# Design review: a minibinder for a polyhedral organelle shell protein

The starting design is a 71-residue minibinder that lays two helices against a polyhedral organelle shell protein from the Terrabacteria group. All structures and effects described here are computed predictions about the interface, not measurements.

Target sequence: MEALGMIELNSIARGIEAGDAIIKTANVKLVGAYASCPGKYVVMVRGQVSAVKSAIEVGAKTSGKSLINDILIANIHPQVFSALSQTTDFEPRGSAGIIETYSLATAVLVSDAAVKAADVDLIEIRLGRGLGGKAFIVLTGDVSSVKAAVEAAVVANKEDGMIAHTAVIPRISKEILNTLL

Starting design: SLEQIRILLRRIADDLQEIRENNERIAEAARTKSPAEAARVREEGETKNEQAKNRIAIFEEVIVMILREMQ

The two are predicted to dock like this:
Amino acid sequence: MEALGMIELNSIARGIEAGDAIIKTANVKLVGAYASCPGKYVVMVRGQVSAVKSAIEVGAKTSGKSLINDILIANIHPQVFSALSQTTDFEPRGSAGIIETYSLATAVLVSDAAVKAADVDLIEIRLGRGLGGKAFIVLTGDVSSVKAAVEAAVVANKEDGMIAHTAVIPRISKEILNTLL
Amino acid sequence: SLEQIRILLRRIADDLQEIRENNERIAEAARTKSPAEAARVREEGETKNEQAKNRIAIFEEVIVMILREMQ
Repeated sequence: MEALGMIELNSIARGIEAGDAIIKTANVKLVGAYASCPGKYVVMVRGQVSAVKSAIEVGAKTSGKSLINDILIANIHPQVFSALSQTTDFEPRGSAGIIETYSLATAVLVSDAAVKAADVDLIEIRLGRGLGGKAFIVLTGDVSSVKAAVEAAVVANKEDGMIAHTAVIPRISKEILNTLL
Repeated sequence: SLEQIRILLRRIADDLQEIRENNERIAEAARTKSPAEAARVREEGETKNEQAKNRIAIFEEVIVMILREMQ
């Protein structure tokens, strides 16, 4: 029953103000608050669905004209929170799935869809480089599970338009995988 | 891909339609509500319009990135 809420703004100062307002007035826990790329700010929270909904409402009101986007994901898979907090300690399972996105919001959505669809573990959600807050995720599992997870995530988000690239890498080399941890 | 550009153009069109609808609400309030209420509706609509423009700007930037990747 736990939800993730996220707001994105085109103002760092307003974003800090919105994050503060959210924490002071909504019964949620902070997942992250940071500048996501030049000139943009992200605030992410978790909690019960009703509390996260209230947080988004407070955040959107405080953000005003600086708001770019807000999302609420009900019943999000717990591994997404671990990956966003960089507290995962899964052992890699031989094959890797990579999904690159044009936004962090899309990375979160595809992460949730992927781990729900197949027996894979989510190693990483990383805010990458580039305009618009490009991001990527790393999945691990046997090759058939990874392929199924990537395919399911793409299908579930086909109307998003913000999935940049995907790769399924059977038996990824240890040297390359270690750069992703 | 060209399909991604089509999708993003549709999302831009949806946001432009939202802006048109907000402007219609502003105009209706100006005709039917007290000056104070009409001002509140206008401010809310203008805020929502700017938010839609912020989303459109992101979609445009992504379209440019996709186009650069295709060359």

Binder helix 1 meets the target from Glu159 to Ile163, where a helix runs into a loop. The binder's Gln4 and Arg11 hydrogen bond to the loop backbone, and its Arg10 forms a salt bridge with target Glu159. Helix 2 follows the target from Gly64 to Ile68, passes target Lys40 and Met162, and ends against target Tyr102 and Lys134.

Each design changes binder residues in the parent sequence, meaning the best sequence up to that point.

## Polar contacts with target Asp160 and Lys40

The first design makes the change Arg11Ile in helix 1, replacing the arginine that hydrogen bonds to the backbone of target Asp160. Think of Arg11Ile as a large downgrade to predicted binding. The binder can no longer be placed on the target with confidence, so there are no new contacts to read. A short, nonpolar isoleucine cannot supply the arginine's hydrogen bond, which probably helps hold helix 1 in position. Arg11 stays.

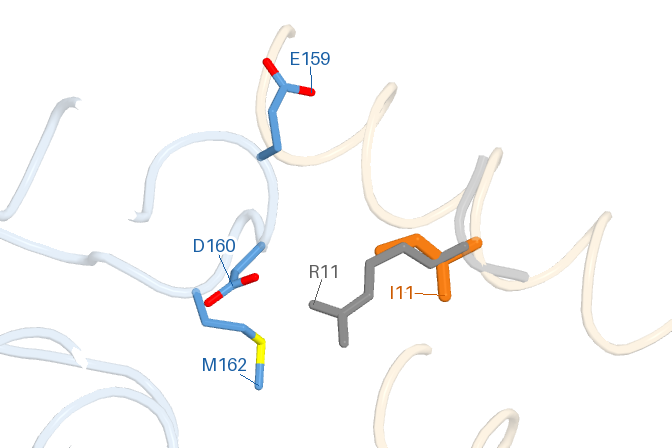
Arg11Ile beside target Glu159, Asp160 and Met162, with the old side chain in gray, the new one in orange and target residues in blue. Only one of the repeated predictions is pictured each time, with dashes for its possible hydrogen bonds; the discussion ignores those that don't recur across predictions.

Glu61Asp shortens the helix 2 glutamate that forms a salt bridge with target Lys40. On this prediction, the change would leave binding about the same. Asp61 keeps the charge but makes no lasting contact with the target, presumably for lack of reach. The salt bridge seems to contribute little, as is common when water competes for both charges. The parent sequence is kept.

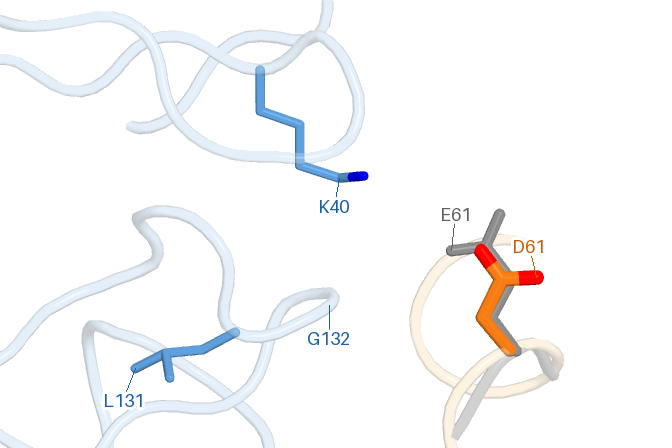
Glu61Asp with target Lys40, Leu131 and Gly132.

The next design combines Arg11Glu, which reverses the charge facing the backbone of target Asp160, with Glu50Ala, which trims a side chain lying against target Lys65. The predicted effect of this pair on the target: probable impairment. Ala50 still meets Lys65, but Glu11 finds no stable partner. Binder Leu8 loses its packing against target Gly161 and Met162, while binder Gln4 settles against the former and Phe59 against the latter. Glutamate cannot donate the hydrogen bond that arginine did and may be repelled by target Glu159 and Asp160, so it is the likelier cause, though the changes are not separated. Neither is kept.

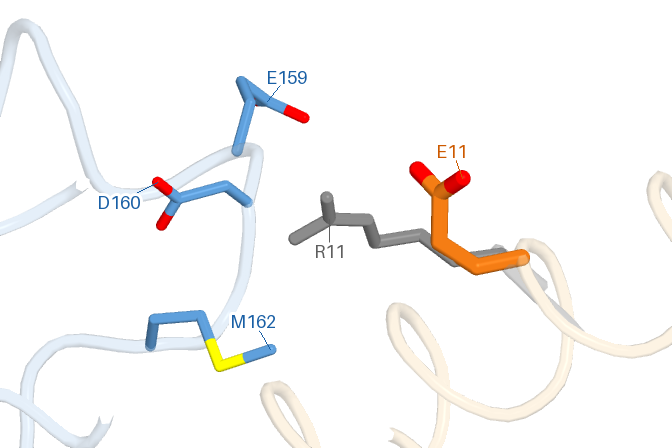
Arg11Glu with target Glu159, Asp160 and Met162.

## The middle of the interface

Asp15His alters a helix 1 residue with no consistent target contact, and Ile58Val, in the same design, removes a methyl group from a side chain resting on target Ile68. The pair appears beneficial to predicted binding. His15 still has no regular partner, and Val58 still rests on Ile68. Binder Arg55 now lies against that isoleucine and hydrogen bonds to its backbone, while binder Asn54 loses its packing with target Leu67 and binder Glu69 its hydrogen bond to target His165.

Helix 2 may seat a little differently, or removing an aspartate may suit the acidic stretch of target that helix 1 faces. Neither change can take the credit alone, and both enter the parent sequence.

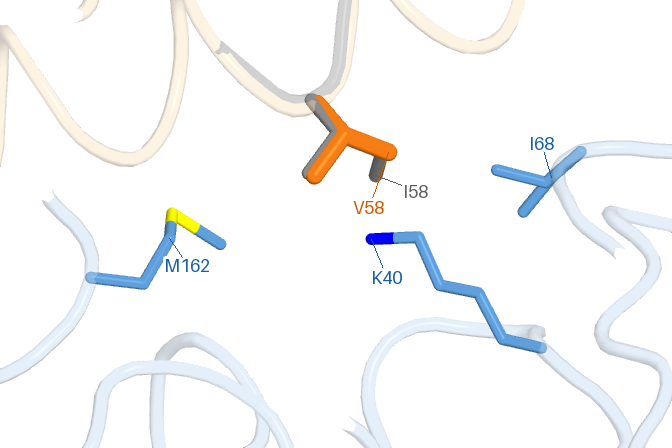
Ile58Val with target Lys40, Ile68 and Met162.

Glu61Arg puts a positive charge where glutamate pairs with target Lys40. Think of it as a roughly neutral change for modelled binding. Arg61 only grazes target Pro38, and binder Glu69 stops leaning on target Tyr102. A flexible arginine can probably steer clear of the lysine, and the result again suggests that this salt bridge is dispensable. The parent sequence keeps Glu61.

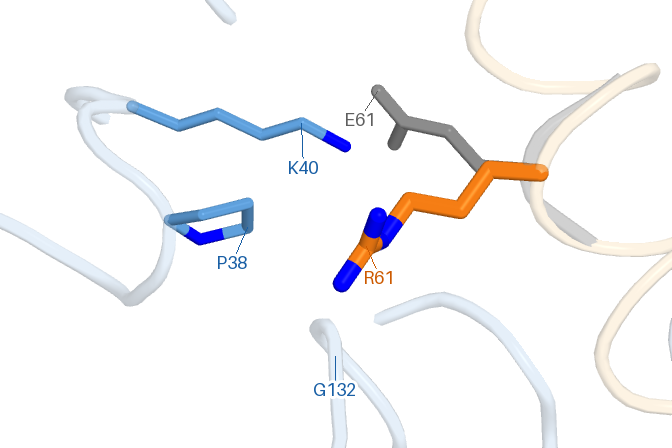
Glu61Arg with target Pro38, Lys40 and Gly132.

Leu8Glu replaces a leucine lying against target Gly161 and Met162, and comes with Glu61Tyr at the salt bridge to target Lys40. On this prediction, the two would make binding much weaker. Glu8 merely skims the target from Asp160 to Met162, while Tyr61 rests on target Pro38 and hydrogen bonds to the backbone of target Gly132. Binder Gln4 gains packing on target Gly161, but binder Arg10 loses its salt bridge and binder Thr47 leaves target Gly64. Since position 61 has tolerated other changes, suspicion falls on the new acid beside an already acidic stretch of target, although the tyrosine is not cleared. Both are dropped.

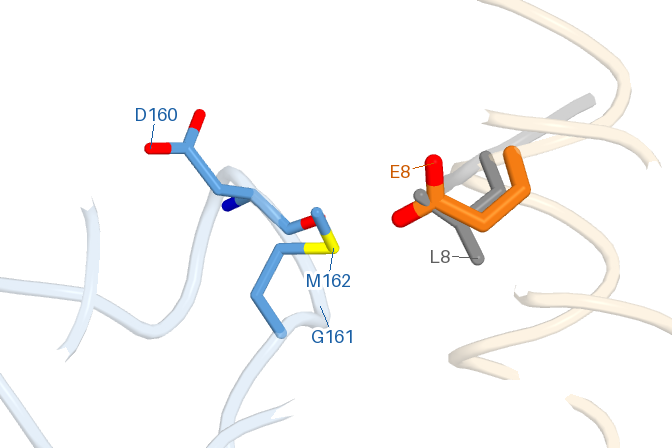
Leu8Glu with target Asp160, Gly161 and Met162.

## Along helix 2, between target Tyr102 and Gly64

Ile66Val shrinks a side chain that sits against target Tyr102 near the end of helix 2. It appears inconsequential for computed binding. Val66 holds the same contact, and binder Glu69 trades its packing on Tyr102 for a hydrogen bond to target His165. Valine apparently offers the aromatic ring enough nonpolar surface. The parent sequence retains Ile66.

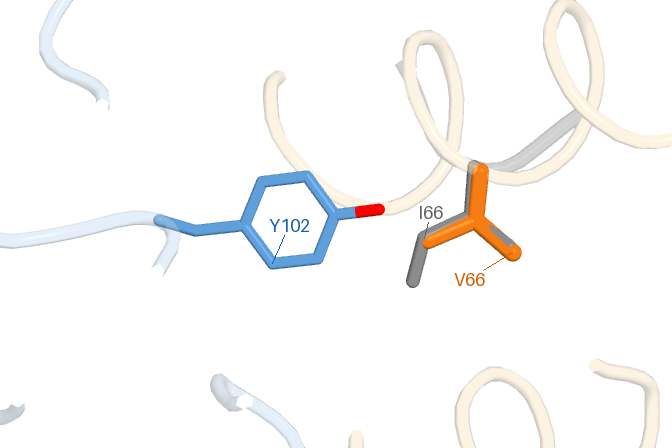
Ile66Val with target Tyr102.

Asn54Glu and Phe59His come together. Binder Asn54 hydrogen bonds to target Asn10 and the backbone of target Lys65 and Leu67, and lies against target Ile68, whereas binder Phe59 just brushes target Met162. The modelled effect on the target: probable impairment, and a severe one. No reliable placement of the binder emerges. An asparagine amide can both donate and accept hydrogen bonds, while the longer, charged glutamate only accepts, so it plausibly breaks this network. A more polar residue at position 59 could also contribute. Neither change is carried forward.

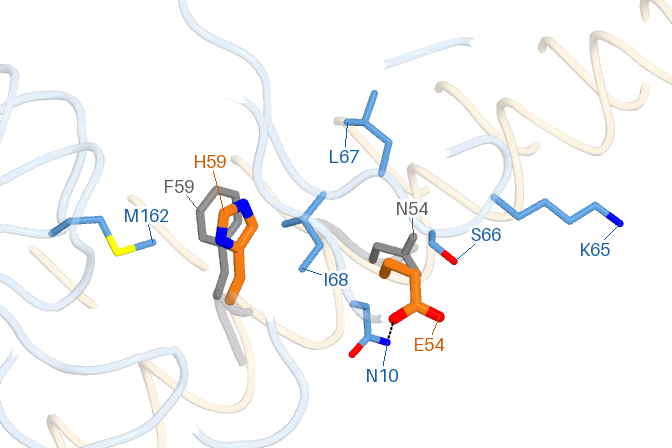
Asn54Glu and Phe59His with target Asn10, Lys65 through Ile68, and Met162.

Arg11Phe and Asn54His put rings in place of the arginine bonded to target Asp160 and the asparagine bonded to target Asn10, Lys65 and Leu67. Think of this pair as a major downgrade to expected binding. The complex is again too uncertain for contacts to be assigned. Phenylalanine, like isoleucine, has no side-chain hydrogen bond donor, and histidine may not reproduce the geometry of the small amide. Either change could be responsible, and the parent sequence stands.

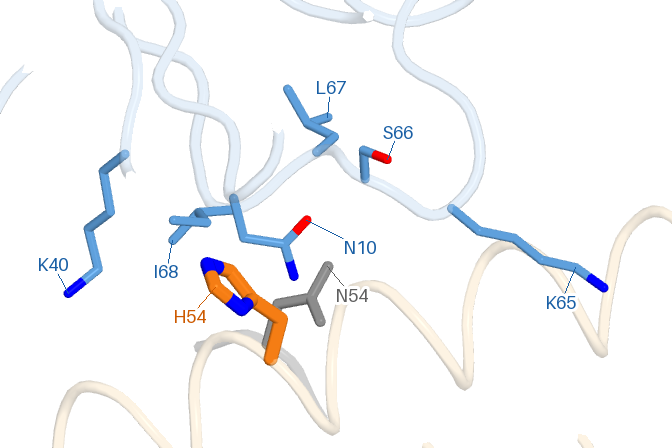
Asn54His laid onto the parent sequence's pose, with target Asn10, Lys40 and Lys65 through Ile68.

Thr47Tyr enlarges a residue tucked against target Gly64 and Lys65, while Val62Ala cuts back one that meets target Tyr102 and Met162. On this prediction, they would make binding far weaker. Tyr47 lies on Gly64 and hydrogen bonds to the backbone of target Ala60, and Ala62 keeps its neighbors. Binder Arg55, Met65 and Glu69 gain contacts with target Asp70, Lys134 and His165, respectively.

However, the hydrogen bonds from binder Gln51 to target Gly64 and from binder Asn54 to target Asn10 disappear, as does the packing of Arg55 against target Ile68. The bulky tyrosine may displace helix 2, or alanine may fill its hydrophobic site poorly, and the new contacts apparently do not compensate. Both changes are discarded.

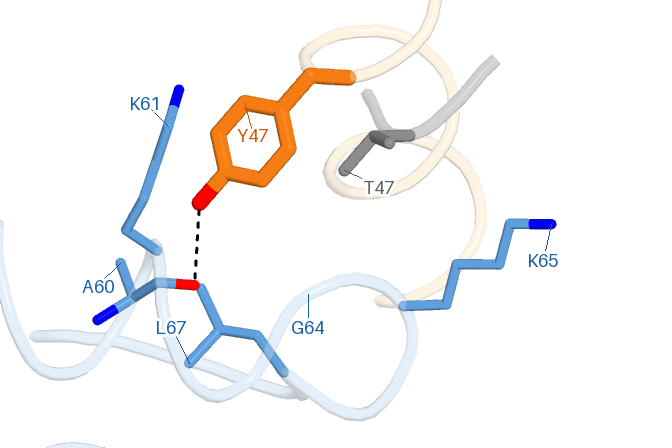
Thr47Tyr with target Ala60, Lys61, Gly64, Lys65 and Leu67.

Glu50Lys reverses the charge alongside target Lys65, and Met65Ala removes most of a binder side chain resting on target Tyr102. The computed verdict for this pair on the target: a probable wash. Lys50 still lies along Lys65, suggesting that this contact depends more on the side chain's carbon atoms than on its charge. Ala65 scarcely reaches Tyr102, and packing lapses between binder Val58 and target Ile68 and between binder Glu69 and Tyr102. Unless the effects cancel, both positions seem tolerant. The parent sequence is unchanged.

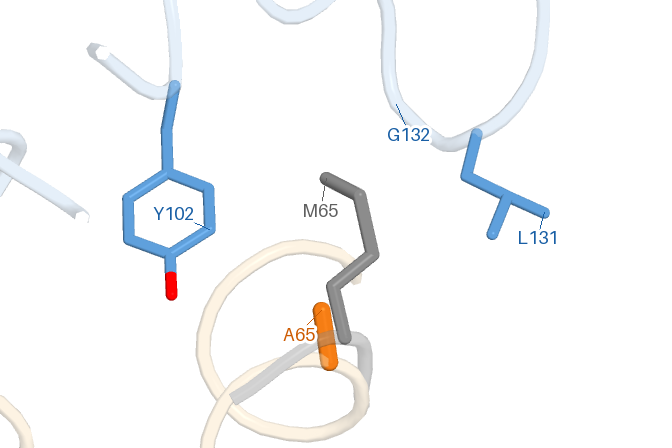
Met65Ala with target Tyr102, Leu131 and Gly132.

## Around target Met162, Ile68 and Lys65

Phe59Leu exchanges the aromatic ring in light contact with target Met162 for a smaller aliphatic side chain. The change appears beneficial to modelled binding. Leu59 touches Met162 just as lightly, and the contacts that shift are on helix 1. Binder Ile7 and Arg11 now press against target Asp160, and binder Arg10 adds a hydrogen bond to the backbone of target Glu159. Ile7 leaves target Gly161, and binder Leu8 loosens from Gly161 and Met162. The benefit is probably indirect, with leucine letting the binder's helices settle so that helix 1 fits the target better. Leu59 joins the parent sequence.

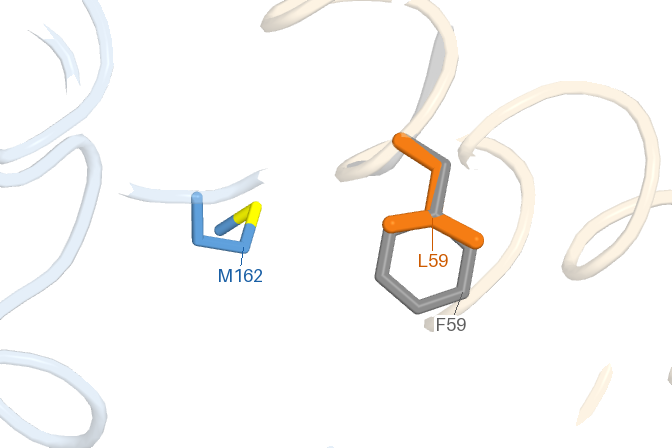
Phe59Leu with target Met162.

Arg25Lys changes a helix 1 residue with no regular target partner, together with Val58Leu at the contact with target Ile68. Think of these as neutral changes for predicted binding. Lys25 remains unengaged and Leu58 keeps the Ile68 contact. Binder Met65 gains packing against target Lys134, and binder Arg10 loses its salt bridge. Position 58 seems to accept several aliphatic shapes, which argues against explaining the earlier gain by valine's small size alone. Neither change is adopted.

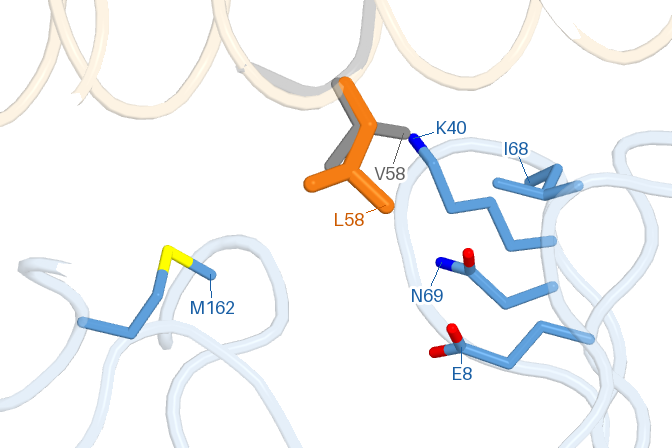
Val58Leu with target Glu8, Lys40, Ile68, Asn69 and Met162.

Leu8Thr replaces a leucine that now makes only glancing contact with target Asp160, Gly161 and Met162. On this prediction, it would make binding weaker. Thr8 has no persistent target contact, binder Arg10 loses its salt bridge to target Glu159, and binder Glu69 comes close to the like charge of target Glu100. Binder Gln4 and Met65 gain packing against target Gly161 and Lys134, respectively. Leucine may help seat helix 1 despite its light contact, whereas threonine is shorter, more polar and less suited to a helix. Leu8 stays.

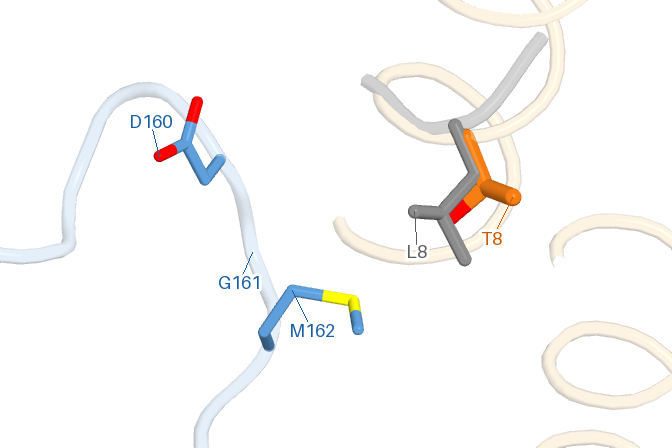
Leu8Thr with target Asp160, Gly161 and Met162.

Glu50Gln removes the charge next to target Lys65, and Lys53Arg swaps basic residues at a position without a stable target contact. The pair appears inconsequential for expected binding. Gln50 stays against Lys65, Arg53 finds no partner, and binder Met65 picks up contact with target Lys134. As with lysine at position 50, charge seems to matter little here. The parent sequence is retained.

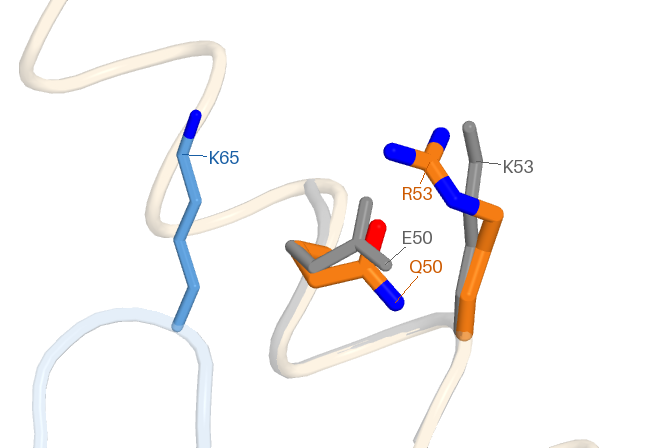
Glu50Gln and Lys53Arg with target Lys65.

## The whole interface

The best design overall carries Asp15His, Ile58Val and Phe59Leu. Its predicted binding is far better than that of the starting design, and its interface is modelled with confidence.

Final design: SLEQIRILLRRIADHLQEIRENNERIAEAARTKSPAEAARVREEGETKNEQAKNRIAVLEEVIVMILREMQ

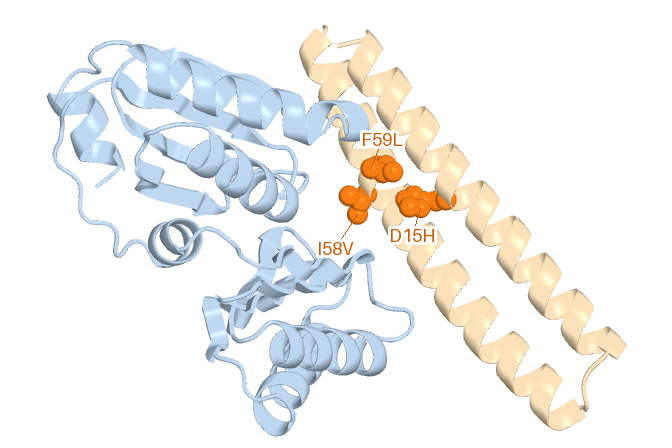
The final complex, with the target in pale blue, the binder in pale orange and the side chains changed from the start as orange spheres.

The predictions favor a binder that hydrogen bonds to the backbone of the target's loops. The clearest case is arginine at binder position 11, facing target Asp160, alongside the untested Gln4 and Arg10. Asparagine at 54 also looks important, with Gln51 and Arg55 bonding along the same stretch from target Gly64 to Ile68, though Asn54 is only ever changed in pairs.

Around these polar contacts, the predictions favor moderate aliphatic side chains: leucine at binder positions 8 and 59, valine or leucine at 58, and isoleucine or valine at 66. Charge at 50 and 61 and side-chain length at 65 appear to leave room for variation. The predictions argue against nonpolar or acidic replacements at 11 and polar or acidic ones at 8. On the less certain evidence of paired changes, they also argue against replacing Asn54, or combining a bulky residue at 47 with a smaller one at 62.